Substitutions in a minibinder against a phage gp6-like head-tail connector protein

The target is a phage gp6-like head-tail connector protein.

Target sequence: MITLADAKAHLRVEDSAEDTLISGYIDAATEHIEGRVGWRLREPTELTWRLYSNGSDQLWLHQPIGADDVLEVRDSSGDEVDAGDYVSRGYYLLRTDGYRWPLGHAFEVDVVAGYVAGSGRSDLMQACRIIVADLYEQRQDLAQTMAGEGIQPLGQVDRILSRYERVRV

Starting binder sequence: SSKELKLLIKLKKFAKYLNIDDEEKREEMKKNAIEAIREVELDNEEVVKVAKKLLEKKKNPKIKEIYEEVIKEFQ

In silico complex, binder last:
């Protein structure tokens, strides 16, 4: 999610003695955020999503995908949908030819999902920094168990990540 | 490998973008696509291998032609 240099700057660590340990904390923090947000945040890879149309001109994606990162769309017969017939608006593929995505049809969408370290969303990178710092400090000792201090950093993470959660109250 | 994944993504992107009817624009984009494939720093045999695998799975003749052009360029 974040670079090693970014994490070290946040921790105020200047030497390389703990680089492997801090990299492990970055990985753990990234996986935690992925589990809460439901997005791929680690290094970009190709994924295939099976998405169901609601019958509108919008086929909703699991996370925002730029136009260059939507590689292919296939209908339920496995036939390619012409790339000229849709455009990514980030969170959905907009049908551009005056048609709708057929209601209840499944579409397979090949995407590039994930982020090069340091290139992701600023709020999610900040959540990653906070979790890395929490993991690094828990390694240190009991000072982190004092009431209020451990809760405040996680509270900021919860406020950031709540923007990505789809829970209704 | 990481390089093979980058190549796969580039090939799929270029197949998407080169599927156009404007031949003059297509030839310009094809030159850029071939240059970008070379930047992956895989040898020609590996490029051909991945392109052949993608070609095998395609039904659209315009898309198949694009992968055939890549194979020809790197053989």
């Amino acid at each position: 999610m974040i670079t090693l240099a970014d994490a070290k700057a946040h921790l105020r660590v200047e030497d390389s003695a703990e680089d492997t340990l801090i990299s492990g904390y970055i990985d753990a923090a990234t996986e935690h955020i992925e589990g809460r947000v439901g997005w791929r945040l680690r290094e970009p890879t190709e994924l295939t999503w099976r998405l169901y149309s609601n019958g509108s001109d919008q086929l909703w994606l699991h996370q925002p995908i730029g136009a260059d990162d939507v590689l292919e769309v296939r209908d339920s017969s496995g036939d390619e949908v012409d790339a000229g017939d849709y455009v990514s608006r980030g969170y959905y593929l907009l049908r551009t030819d005056g048609y709708r995505w057929p209601l209840g049809h499944a579409f397979e969408v090949d995407v590039v999902a994930g982020y090069v370290a340091g290139s992701g969303r600023s709020d999610l990178m900040q959540a990653c920094r906070i979790i890395v710092a929490d993991l690094y400090e828990q390694r240190q000792d009991l000072a982190q168990t004092m009431a209020g201090e451990g809760i405040q950093p996680l509270g900021q993470v919860d406020r950031i990540l709540s923007r990505y959660e789809r829970v209704r109250v | 490998s990481s390089k093979e994944l980058k190549l796969l993504i580039k090939l799929k992107k270029f197949a998407k973008y080169l599927n156009i009817d404007d031949e003059e624009k297509r030839e310009e984009m094809k030159k850029n696509a071939i240059e970008a494939i070379r930047e992956v720093e895989l040898d020609n045999e590996e490029v051909v291998k991945v392109a052949k695998k993608l070609l095998e799975k395609k039904k659209n003749p315009k898309i198949k032609e694009i992968y055939e052009e890549v194979i020809k360029e790197f053989q």

All structures and binding effects described here are computed predictions, not measurements.

The first variant changes K to N at position 12, in the binder's first helix, and predicted affinity decreases relative to the baseline, meaning the best design so far. The substitution trades a long, positive side chain for a short, neutral amide. Neither this variant nor the starting design can be placed reliably on the target, so no contact explains the loss. The starting design stays as the baseline.

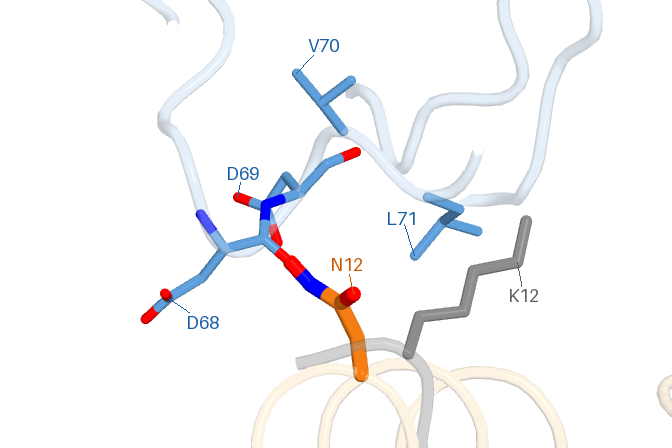
K to N at position 12, with the old binder laid onto the new pose, the old side chain in gray, the new one in orange and target residues D68, D69, V70 and L71 in blue. Here and below, any dashes link polar atoms that lie close in one sampled model; the text counts only contacts that most of the models share.

With K to Y at position 58, in a binder loop, predicted binding moves downward. An aromatic ring replaces a flexible, charged chain, but the binder's placement remains uncertain. The baseline keeps K58.

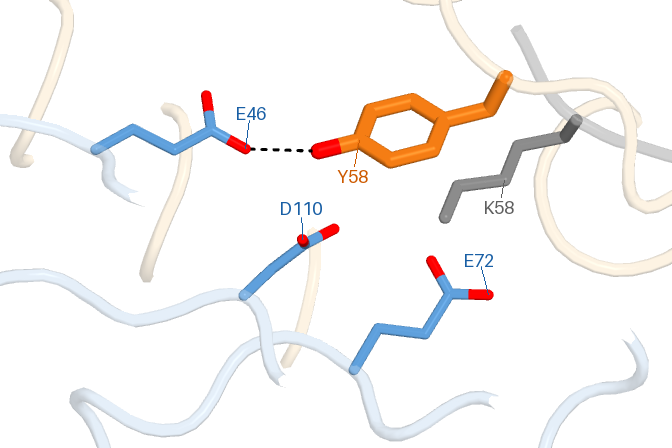
K to Y at position 58, with target E46, E72 and D110 and the old binder laid onto the new pose.

Changing I to L at position 9, in the first helix, is likely a setback. The two hydrophobic side chains differ only in where they branch, and without a dependable pose the reason stays unclear. I9 is retained.

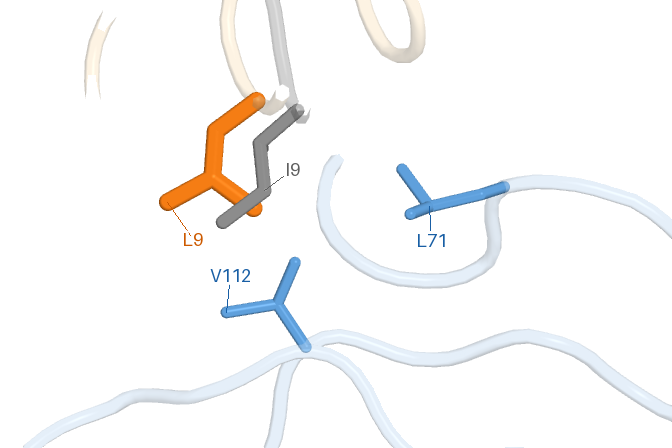
I to L at position 9, with target L71 and V112.

The next variant combines K to N at position 12, E to K at position 23 in the second helix, and K to Y at position 58. Its modelled interaction loses strength against the baseline. There is again no settled binding mode to interpret, and the combination is dropped.

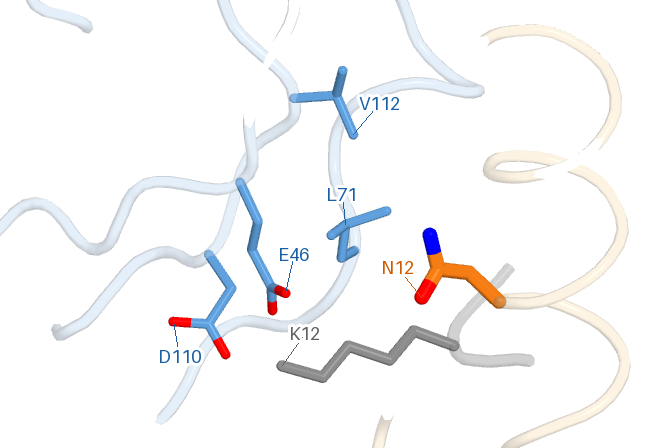
K to N at position 12, with target E46, L71, D110 and V112.

For K to E at position 16, in the first helix, predicted affinity falls below the baseline's. Reversing a positive charge could be unfavorable against such an acidic target, though there are no reliable contacts to support that inference. K16 stays.

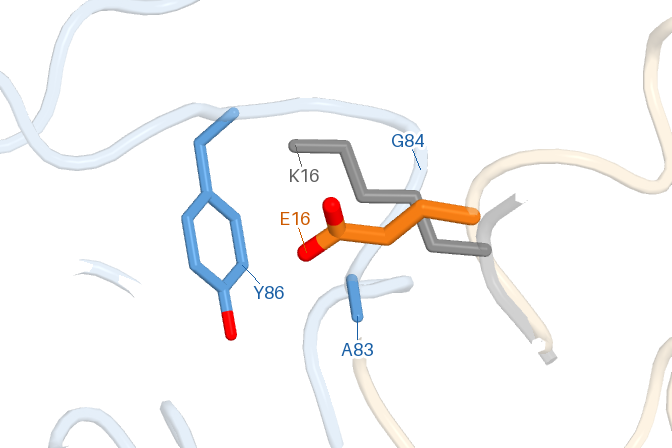
K to E at position 16, with target A83, G84 and Y86 and the old binder laid onto the new pose.

Substituting K to N at position 13, one turn earlier, sends predicted binding downward. This also removes a positive charge, but the binder has no clear docking site with either residue. The baseline is unchanged.

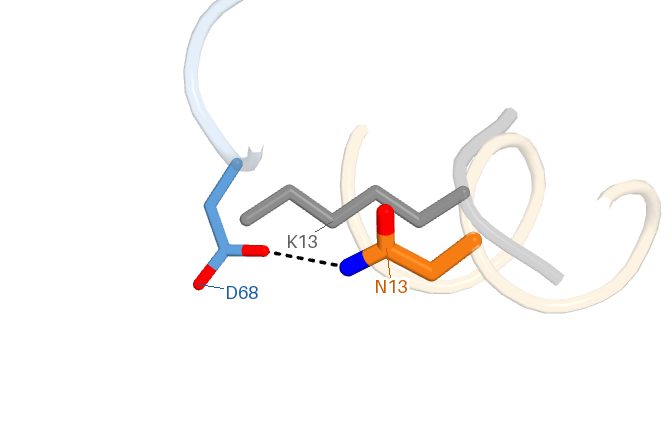
K to N at position 13, with target D68 and the old binder laid onto the new pose.

Together, K to R at position 16, K to L at position 58 and K to R at position 59 are a predicted setback. The arginines preserve charge in the first helix and the loop, while the leucine makes the loop more hydrophobic. Their effects cannot be separated, the pose is still unresolved, and none is kept.

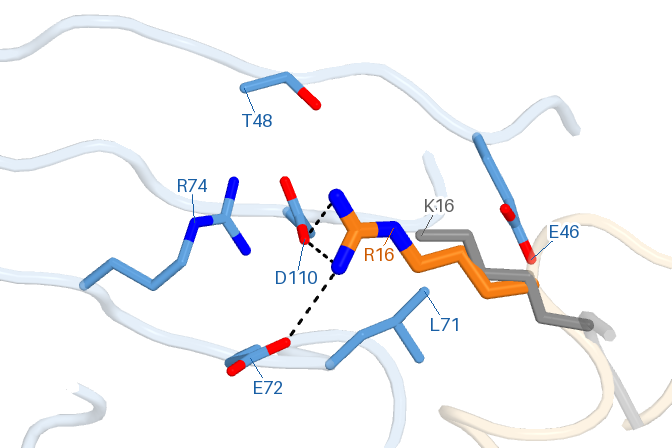
K to R at position 16, with target E46, T48, L71, E72, R74 and D110 and the old binder laid onto the new pose.

With K to L at position 59, the computed interaction is weaker than the baseline's. The loop gives up a charge for a hydrophobic group, but neither version offers trustworthy contacts to compare. The starting design remains the baseline.

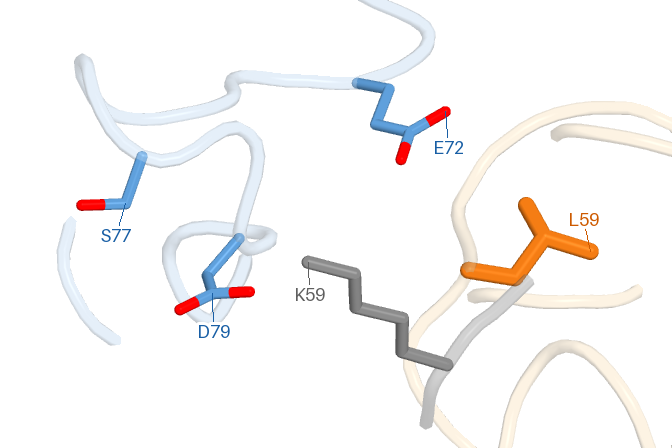
K to L at position 59, with target E72, S77 and D79.

For L to I at position 5, in the first helix, predicted affinity increases relative to the baseline. The binder now takes a defined pose, in which I5 just grazes T45 and E46 on a target strand. So light a contact hardly explains the gain. Isoleucine branches closer to the backbone, which may alter how the helix sits. This variant becomes the baseline.

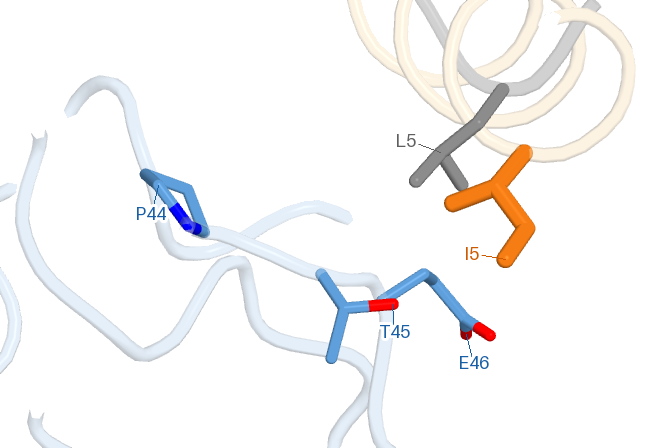
L to I at position 5, with target P44, T45 and E46.

The next variant makes L to V at position 8 and K to N at position 12 in the first helix, plus I to K at position 63 in the fourth. Predicted binding moves upward, and the binder shifts on the target. Where L8 rested against target E46, V8 meets target L71. Position 12 gives up salt bridges to target E46 and D110, but stays against L71 and adds a hydrogen bond to its backbone. I63 only brushed target E80, whereas K63 lies against it and forms salt bridges with both E80 and D82.

Elsewhere, binder I5, I9 and Y17 gain packing against target V112, D68 and A83, respectively. Binder K13 loses its salt bridge to target D69 and its contact with L71, and binder Y17 loses a hydrogen bond to target D68. All three substitutions carry forward, and none can take sole credit. N12 was unfavorable in the starting design, so its value may depend on the surrounding changes.

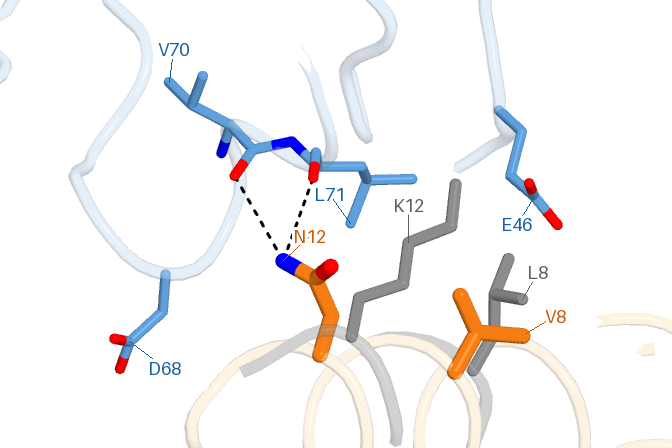
K to N at position 12 and L to V at position 8, with target E46, D68, V70 and L71 and the old binder laid onto the new pose.

Changing K to R at position 53, in the third helix, is likely an improvement. The lysine had no lasting contact with the target, while the arginine forms a salt bridge with target E46. Binder K59 also gains one with target D79. Since the charge is unchanged, arginine's longer reach and broader charged tip are a plausible explanation. R53 joins the baseline.

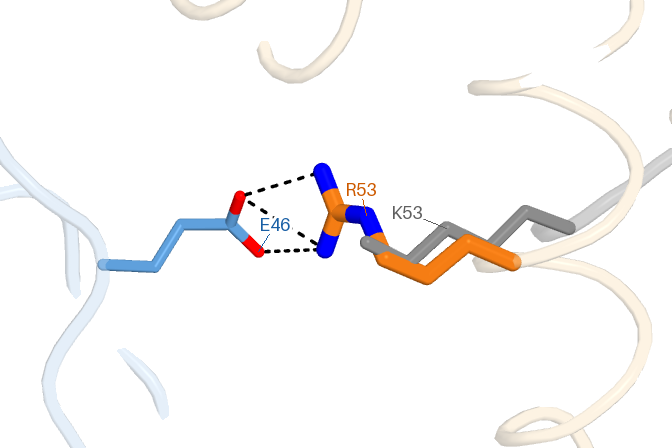
K to R at position 53, with target E46.

When K to Y at position 58 is made on this baseline, the modelled interaction gains strength. K58 formed salt bridges with target E72 and E80. Y58 instead lies against target E72 and D110 and hydrogen bonds to D110. Nearby, binder N60 gains packing and a hydrogen bond with target E80. Binder N12 exchanges its bond to the backbone of target L71 for one to V70, and binder K16 and Y17 lose touch with target A83.

The same substitution was a predicted loss in the starting design, which suggests that the ring and hydroxyl help only once the binder is positioned to use them. Y58 is kept.

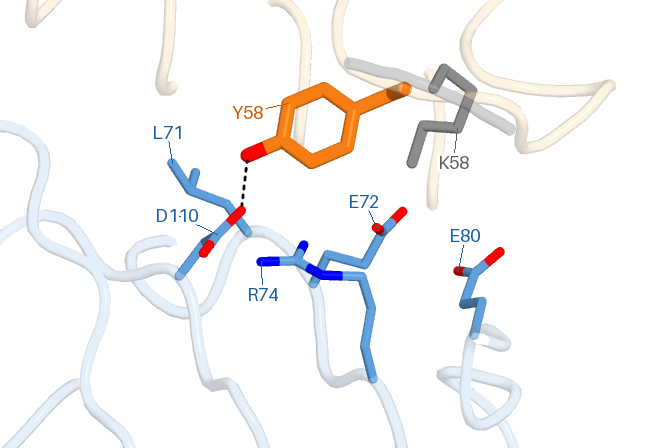
K to Y at position 58, with target L71, E72, R74, E80 and D110.

For V to I at position 8, predicted affinity roughly matches the baseline. Both side chains sit against target E46 and L71, so the extra carbon seems to be tolerated without finding a new partner. V8 stays.

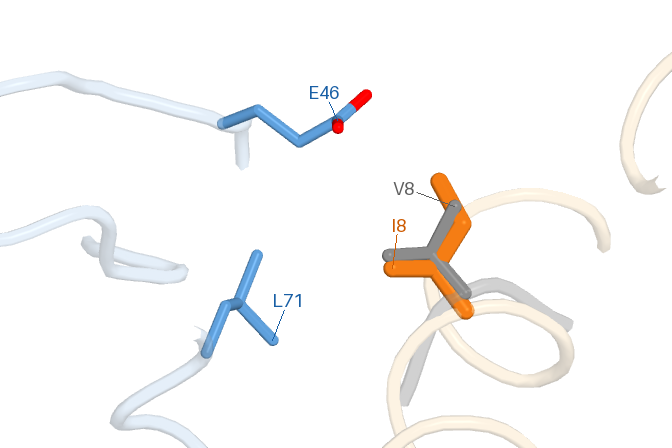
V to I at position 8, with target E46 and L71.

With N to Q at position 12, predicted binding moves downward. N12 hydrogen bonds to the backbone of target D68 and V70, while Q12 keeps only the packing against L71. Glutamine has the same amide on a longer chain, which probably carries it out of alignment with the backbone. The baseline keeps N12.

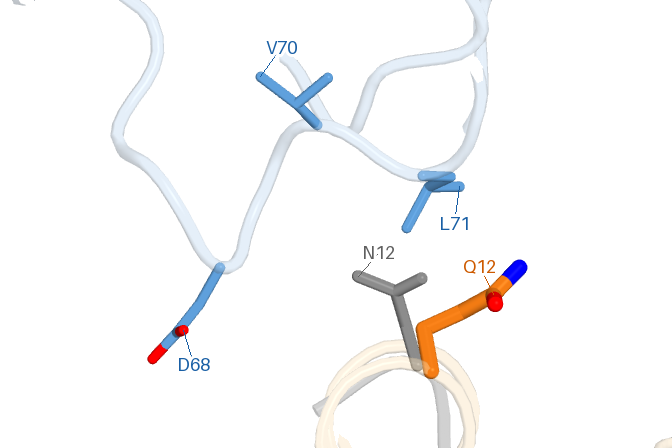
N to Q at position 12, with target D68, V70 and L71.

Changing I to R at position 9 is a predicted setback. The arginine reaches target D69 and forms a salt bridge, but isoleucine's hydrophobic contact with target V112 disappears. The new charge pair apparently does not repay the lost packing, and I9 is retained.

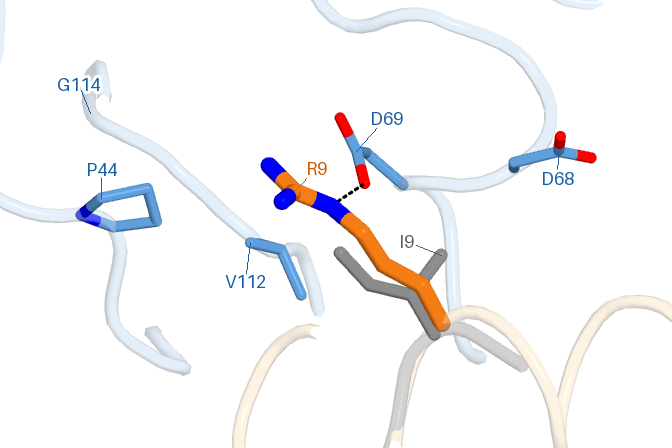
I to R at position 9, with target P44, D68, D69, V112 and G114.

The best design overall carries I5, V8, N12, R53, Y58 and K63. It has a confidently modelled interface and is predicted to bind far better than the starting design.

Final binder sequence: SSKEIKLVIKLNKFAKYLNIDDEEKREEMKKNAIEAIREVELDNEEVVKVAKRLLEKYKNPKKKEIYEEVIKEFQ

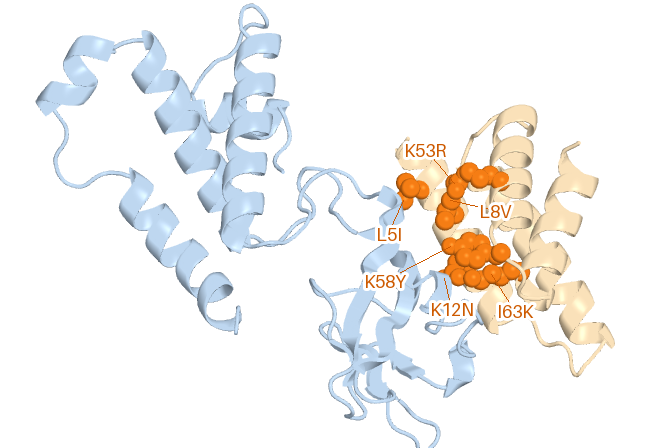
The whole final complex, with the target in pale blue, the binder in pale orange and the side chains that differ from the start as orange spheres.

Against this target, the predictions favor a first helix with compact hydrophobic side chains that branch near the backbone. Binder I5 meets target P44, T45 and V112, valine or isoleucine at position 8 covers target E46 and L71, and I9 rests on target V112. A short amide at position 12 bonds to the target's backbone. Further along, binder K13 pairs with target D68, and K16 bonds to the backbone of target A67.

Around that helix, the predictions favor positive and polar groups that reach the target's acidic residues. Binder R53, K57 and K63 pair with target E46, D110 and E72, respectively, while binder Y58 and N60 hydrogen bond to target D110 and E80. They disfavor lengthening the amide at position 12 or trading the packing at position 9 for a charge. They also argue against chasing salt bridges everywhere: once the binder has a defined pose, position 58 does better with a tyrosine that packs and hydrogen bonds than with a lysine that pairs charges.